Substitutions in a nanobody against a DUF192 domain-containing protein

The target was a DUF192 domain-containing protein from Pseudomonadota.

Target sequence: MTRAGRFGALALAVLWGTASAAASDARLPLRIGPHAFQVELAATPQQRQRGLMGRTHLAADGGMLFVFEQPGRHCFWMHDTPLPLSIAFIDSAGRIASLADMQPRTETPHCPSADVRYALEVRQGEFQRRGITARMQVGGLPQ

Starting nanobody (both chains numbered sequentially): DVQLVESGGGLVQPGGSLRLSCAASESISSIPMMAWYRQGPGEQRELVAVIMSPDNTYYADSVKGRFTISRDNAKNMVYLLMSNLRPEDTAVYYCNRPGEKPWGQGTQVTVSS

Co-folded model of the target and the binder:
């Protein structure tokens, strides 16, 4: 007489896929003064490297928020990026340090005027059209 | 202008590893982007990797997951750690700033079976 050995092997379900899928599908609402944006998030190294490369369309209130692990002079370029973009460099306190317009498919570096923790890319001209300038506060940033 | 000197190339077997070095003649701490390029026999020079900061890098699809770019601003050095090397990685490797000329002599990497 013995017995059922109930040593089920613990199947380690790696939950990478589900967590990543949920995060990558979410739009993040941001506000700058009276202006609202619904943006994609680039928080992992892979997401930041891809950015908006290859994109041919972006909604007028759309964009991509880049989130860095540490503040720094995080420069950007337009390698493989066909859409004309504007960028707002945002410091750790959530204030816009500087802005730039970026030419499609160029490798010219665009660098912030100060250490930043975030960068927001939108269709070129959308910051100017809305009167968004340096020193303005960005609401809704992830911590 | 900043002079860049590549070194660390050599002959290596497939699956092997190699670390390339790029020594700058001046401080690179104010240079926003540093890059490695390569040119195979009879081919055009192609971009391999770019580093802007430790958490802000770019890799060509052909090397993604196998190569790692890094920079040490205190030593004025840029590195390319190459692992799981393949015969198609055979090329002269160059260090430069994206969009800049001139090119250095490069360092030859040969991956032979």

All structures and binding effects described here, however plausible, were predicted rather than measured.

1. The first candidate combined Y58H in the binder's CDR2 with P98G in CDR3. The starting design had no reliable placement on the target, so neither Tyr58 nor Pro98 had known partners. Predicted association was disfavored relative to the starting design, which remained the working design. The candidate could not be placed reliably either, and the effects of the smaller ring and the more flexible backbone could not be separated.

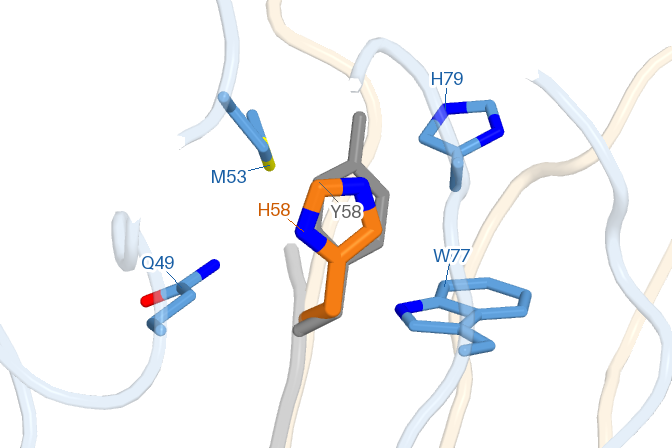
Y58H near target Gln49, Met53, Trp77 and His79, with the old side chain in gray, the new one in orange and target residues in blue. Here and below, any dashes link polar atoms that lie close in one sampled model; the text counts only contacts that most of the models share.

2. K101S replaced a long, positively charged CDR3 side chain, whose contacts were unknown, with a small polar one. Predicted affinity was about the same, and Lys101 was kept. The binding pose remained uncertain, so the structure offered no explanation.

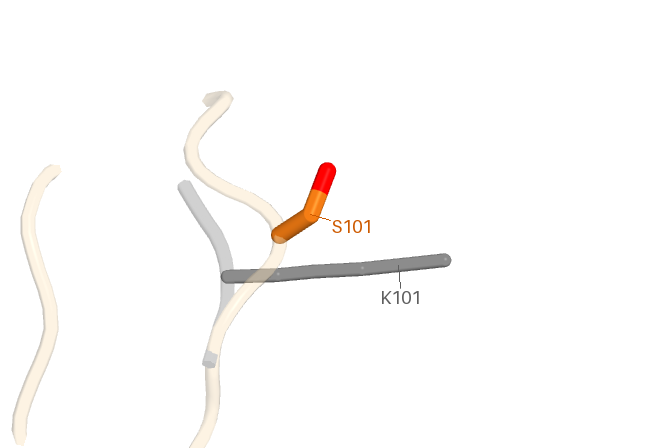
K101S, with no target residue close enough to be drawn.

3. M33R put a charged side chain in place of CDR1 Met33, which had no assignable contacts. Modelled binding dropped, and the substitution was discarded. Arginine is costly to bury without a polar partner, but with no dependable pose this was only a possible cause.

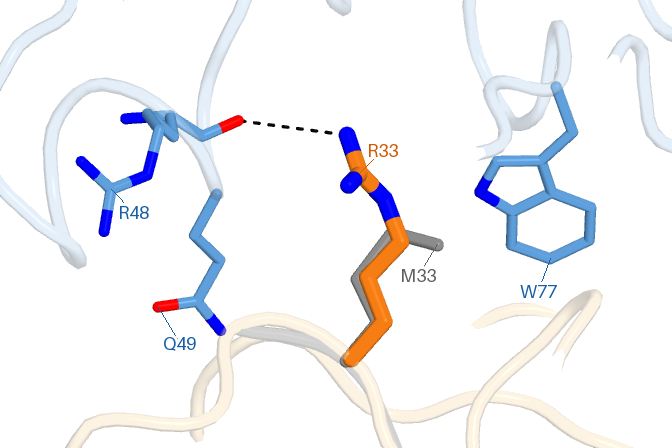
M33R with target Arg48, Gln49 and Trp77, the old binder laid onto the new pose.

4. V50L lengthened a hydrophobic CDR2 side chain whose partners were likewise unknown. In the model, this appeared to leave the binder worse at binding the target, and Val50 stayed. The complex was still too uncertain to show whether the extra bulk was responsible.

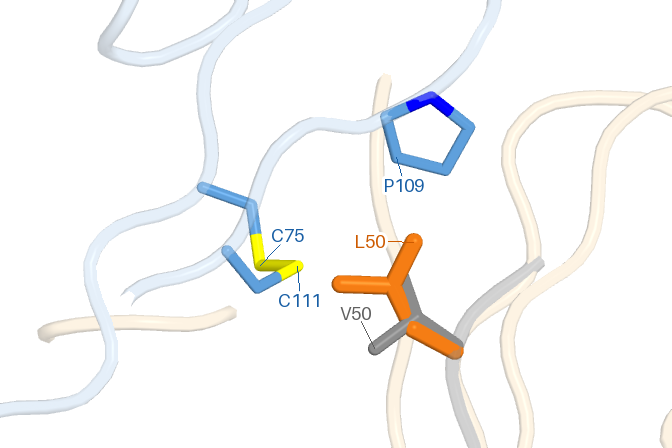
V50L with target Cys75, Pro109 and Cys111, the old binder laid onto the new pose.

5. P98V exchanged the rigid ring of CDR3 Pro98, still without defined contacts, for a branched hydrophobic side chain. The binder was predicted to bind more tightly, and this candidate became the working design. A credible pose emerged, with Val98 resting against target Trp77 and Glu107. Valine may have supplied a suitable nonpolar surface for the tryptophan ring, or the removal of proline may have let CDR3 settle differently.

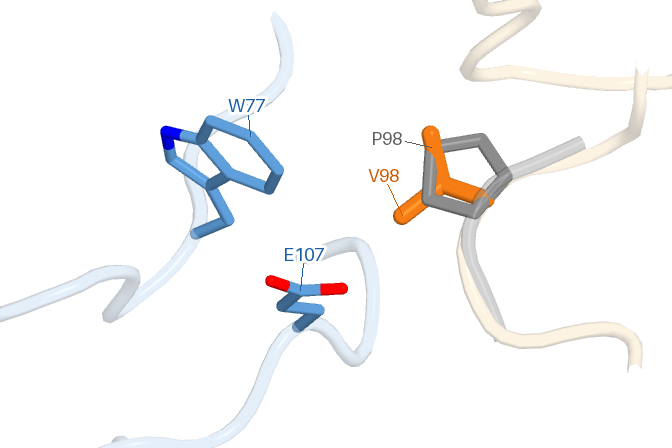
P98V with target Trp77 and Glu107.

6. N56G removed the side chain of CDR2 Asn56, which lay against target Phe68 and formed a hydrogen bond to the backbone of target Cys75. The predicted interaction was preserved at about the same level, and Asn56 was retained. Gly56 made no lasting contact, but binder Met33 now reached target Phe76, and binder Pro54 reached target His74. These gains may have offset the loss.

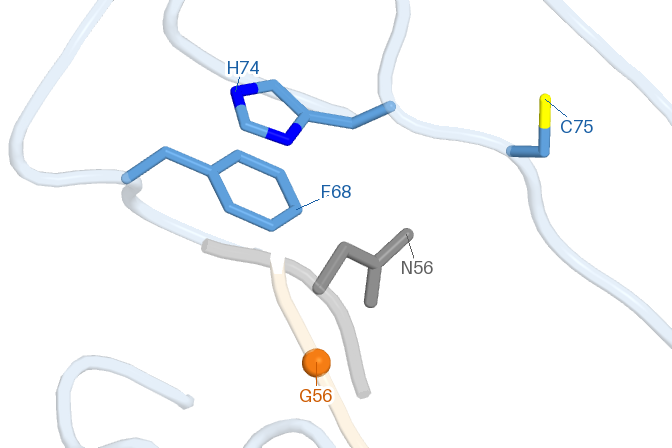
N56G with target Phe68, His74 and Cys75.

7. M33I introduced a branched side chain where CDR1 Met33 lay against target Trp77 and Pro109. Computed association was strongly disfavored, and the working design was unchanged. The candidate no longer had a reliable pose. Since arginine had also fared worse here, the site probably suited methionine's combination of a nonpolar surface and a flexible, unbranched shape.

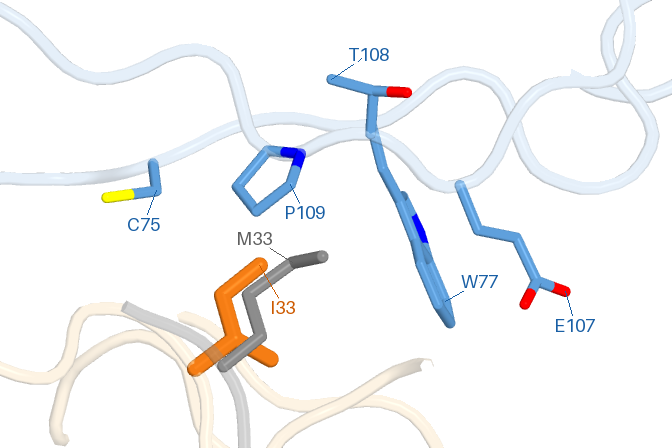
M33I with target Cys75, Trp77, Glu107, Thr108 and Pro109.

8. T57L replaced CDR2 Thr57, which only grazed target Gln49, with a larger hydrophobic residue. The result was a gain in predicted affinity, and Leu57 joined Val98 in the working design. Leucine also only grazed Gln49, but binder Asp55 acquired a hydrogen bond to the backbone of target Glu69. The benefit therefore seemed indirect, perhaps a change in how CDR2 was held.

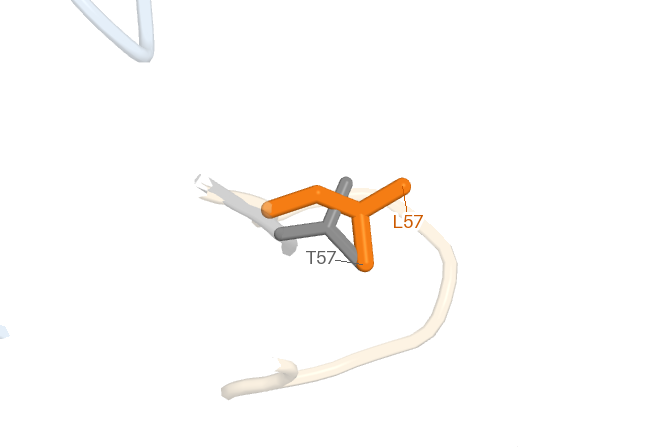
T57L, with no target residue close enough to be drawn.

9. D55Q and Y59F were made together in CDR2. Asp55 formed hydrogen bonds to the backbone of target Glu69 and Gln70 and, through its own backbone, to target Arg48, but its negative charge lay near that of Glu69. The backbone of Tyr59 was hydrogen-bonded to target Gln49. Modelled binding rose sharply, and both substitutions were carried forward. The hydrogen bonds survived, Gln55 settled against target Phe68, Glu69, Gln70 and His74, and binder Met52 gained contact with target Cys75. A longer, neutral side chain plausibly relieved repulsion while filling more of the site, although a contribution from Phe59 could not be excluded.

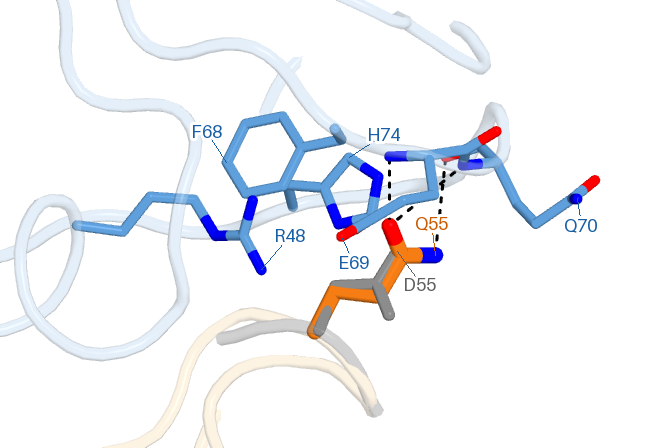
D55Q with target Arg48, Phe68, Glu69, Gln70 and His74.

10. L57T restored threonine in CDR2, where Leu57 had only a marginal contact with target Gln49. In the model, this left the binder much worse at binding, so Leu57 stayed. Threonine made the same marginal contact, yet binder Met52 lost target Cys75, and binder Ser53 and Gln55 no longer rested against target His74. This supported the inference that leucine acted by positioning its neighbors.

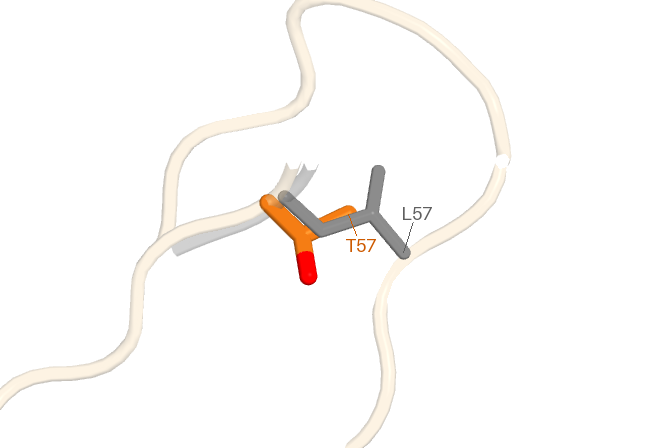
L57T, with no target residue close enough to be drawn.

11. S29A removed the hydroxyl from CDR1 Ser29, which had no persistent contact with the target. The binder was expected to bind about as before, and the substitution was not adopted. Ala29 also stayed clear of the target, as expected for a position outside the interface. Binder Lys64 no longer lay near the like charge of target Arg50, but this brought no evident benefit.

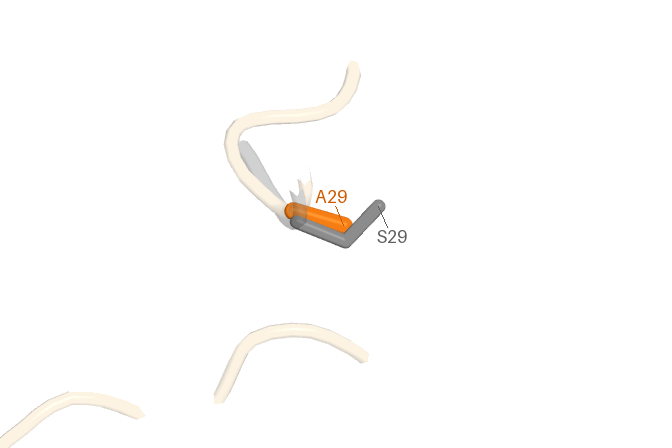
S29A, with no target residue close enough to be drawn.

12. M34L exchanged one hydrophobic residue for another at CDR1 Met34, which did not steadily touch the target. The computed interaction was essentially preserved, and Met34 was kept. Leu34 made no steady contact either, and binder Lys64 again moved away from target Arg50. Unlike its neighbor Met33, this residue seemed to have little direct role in recognition.

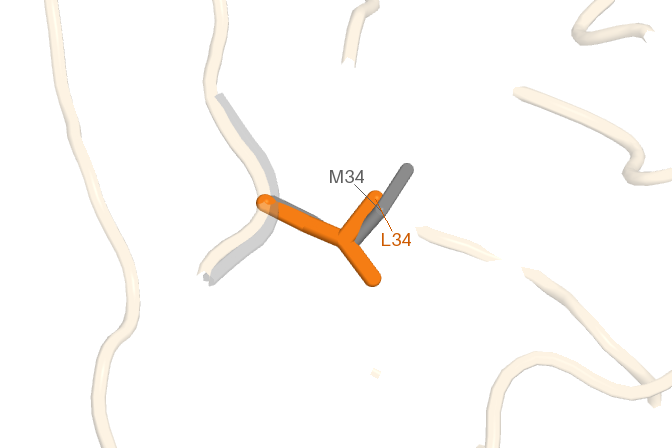
M34L, with no target residue close enough to be drawn.

13. Y58T and F59H altered adjacent aromatic residues in CDR2. Tyr58 lay against target Gln49, Trp77 and His79 and formed a hydrogen bond to His79, while Phe59 bonded to Gln49 through its backbone. Predicted association was heavily disfavored, and the pair was rejected. No dependable pose remained. Threonine could hardly match the reach or broad ring of tyrosine, which made Y58T a likely cause, but its effect was not separated from that of F59H.

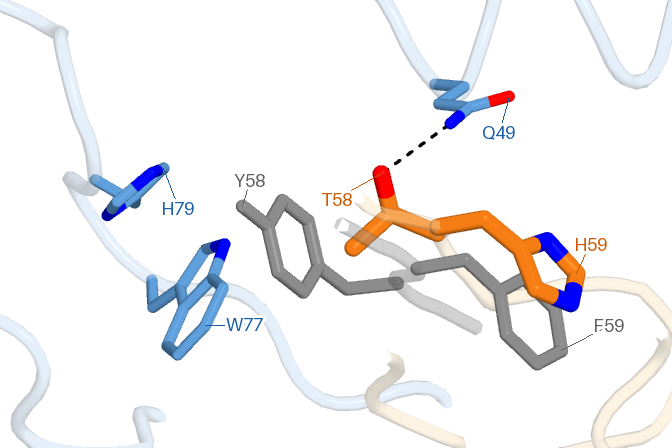
Y58T and F59H with target Gln49, Trp77 and His79.

14. K101S was tried again, now in a design where CDR3 Lys101 could be seen to lack any steady target contact. Predicted affinity was again at parity, and lysine remained. Ser101 did not engage the target either, suggesting that neither length nor charge mattered much here.

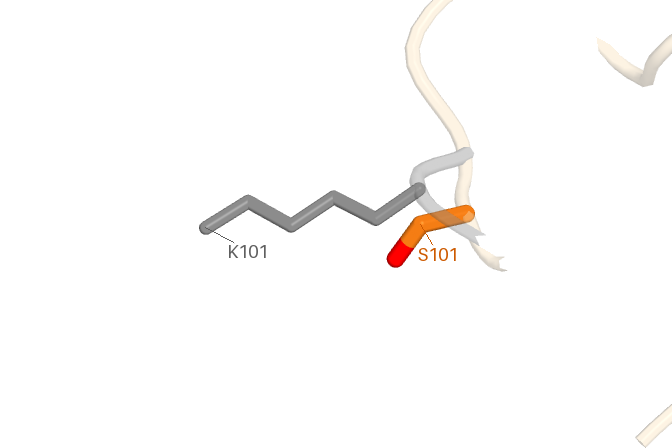
K101S, with no target residue close enough to be drawn.

15. Q55Y and F59K were combined in CDR2. Gln55 lay against target Phe68, Glu69, Gln70 and His74 and made hydrogen bonds to Arg48, Glu69 and Gln70; the backbone of Phe59 bonded to target Gln49. Modelled binding fell steeply, and neither substitution was kept. Tyr55 still touched Glu69 and Gln70 but lost the bonds to their backbone, along with Phe68 and His74. Binder Met52 also lost target Cys75, and binder Ser53 no longer rested against His74. The backbone bonds from binder positions 55 and 59 persisted. A rigid ring probably fitted less well than glutamine's flexible amide, though Lys59 may have shared responsibility.

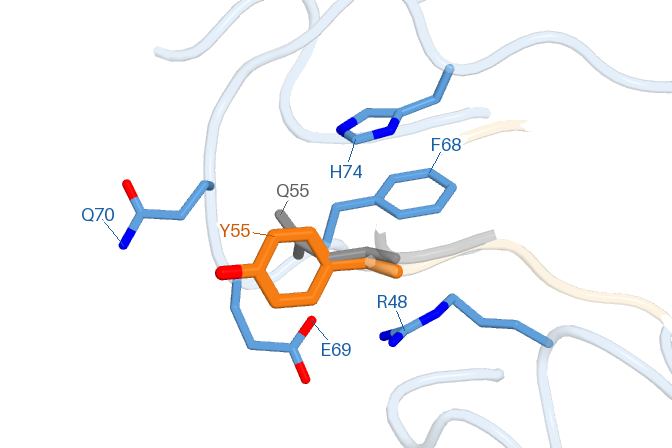
Q55Y with target Arg48, Phe68, Glu69, Gln70 and His74.

16. S53L enlarged CDR2 Ser53, which touched target His74 and formed a hydrogen bond to it. In the model, the binder became far worse at binding, and serine was retained. Leu53 instead made a backbone-to-backbone hydrogen bond with target Cys75, while binder Pro54 and Asn56 took up contacts with His74. However, binder Met52 lost Cys75, and binder Gln55 lost target Arg48 and Phe68. The bulky, nonpolar side chain apparently forced the loop into a less favorable arrangement.

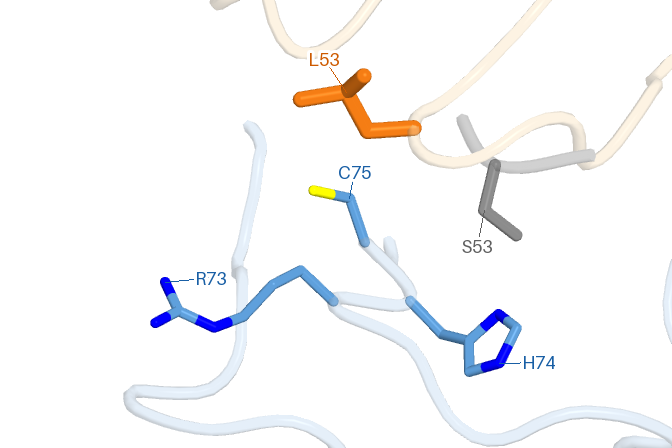
S53L with target Arg73, His74 and Cys75.

17. N56D and L57S changed consecutive CDR2 residues. Asn56 touched target Phe68 and bonded to the backbone of target Cys75, whereas Leu57 only brushed target Gln49. The predicted interaction was severely undermined, and the working design stood. Asp56 kept Phe68 and formed a salt bridge with target Arg48, but gave up the bond to Cys75. Ser57 still brushed Gln49. Binder Met52 lost Cys75, and binder Gln55 lost Arg48 and Phe68. Given the result of L57T, removing leucine could account for much of the decline, although aspartate was not tested alone. A new salt bridge evidently did not guarantee a better design.

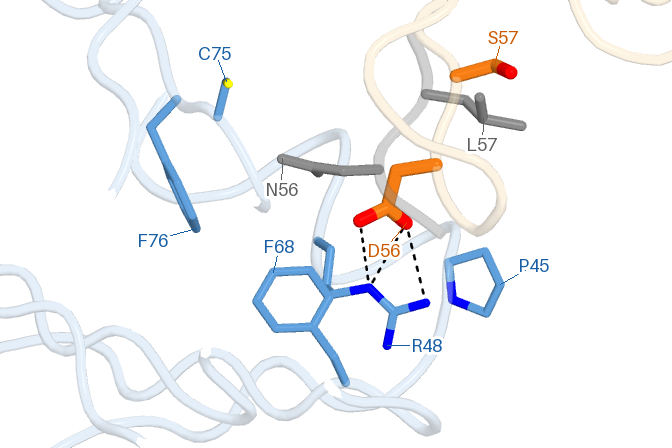
N56D and L57S with target Pro45, Arg48, Phe68, Cys75 and Phe76.

18. P32W in CDR1 was paired with Y58H in CDR2. Pro32 sat against target Cys75, Pro109 and Cys111, and Tyr58 lay against target Gln49, Trp77 and His79, with a hydrogen bond to His79. Computed association was strongly disfavored, and both substitutions were dropped. The candidate could not be placed with confidence. Tryptophan may have crowded a site suited to compact proline, histidine may have failed to replace tyrosine's contacts, or both.

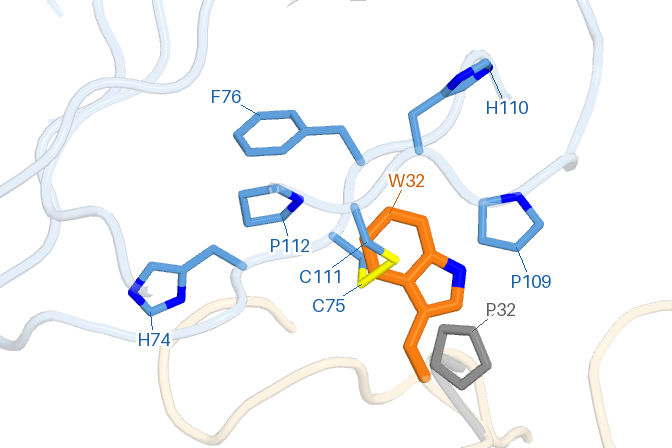
P32W with target His74, Cys75, Phe76 and Pro109 through Pro112, the variant laid onto the earlier design's pose.

The best design overall was candidate 9, which carried D55Q, T57L, Y59F and P98V. It was predicted to bind far better than the starting nanobody, with a confidently modelled interface.

Final sequence: DVQLVESGGGLVQPGGSLRLSCAASESISSIPMMAWYRQGPGEQRELVAVIMSPQNLYFADSVKGRFTISRDNAKNMVYLLMSNLRPEDTAVYYCNRVGEKPWGQGTQVTVSS

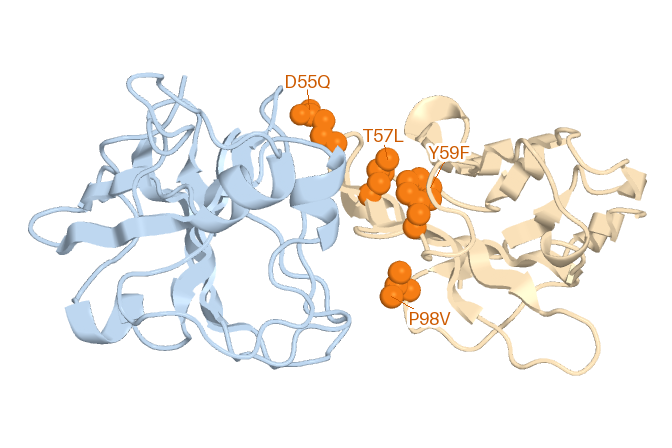
The whole final complex, with the target in pale blue, the binder in pale orange and the side chains that differ from the start as orange spheres.

The predictions favored a binder that surrounded target Trp77 with largely nonpolar side chains: Met33, framework Leu47, Val50, Met52, Tyr58 and Val98. Beside these, compact Pro32 covered target Cys75, Pro109 and Cys111. Shape appeared to matter as well as hydrophobicity, since methionine was preferred to isoleucine at binder position 33 and, before the pose was defined, valine to leucine at position 50.

The polar part of the site favored neutral hydrogen-bonding groups in CDR2: small Ser53 against target His74, flexible Gln55 along target Phe68 to Gln70, and Tyr58 reaching target His79. Binder Asn56 bonded to target Cys75, although glycine was tolerated there in an earlier design. Leucine was favored at binder position 57 despite scarcely meeting the target, and Phe59 made its contact through the backbone. Binder positions 29, 34 and 101 tolerated the changes tried.

The predictions argued against charge or branching at binder position 33, bulk at 53 and a small polar residue at 57. Less certainly, because the evidence came from paired substitutions, they also argued against a negative charge near target Glu69, a large ring at binder position 32 or 55, and any loss of binder Tyr58.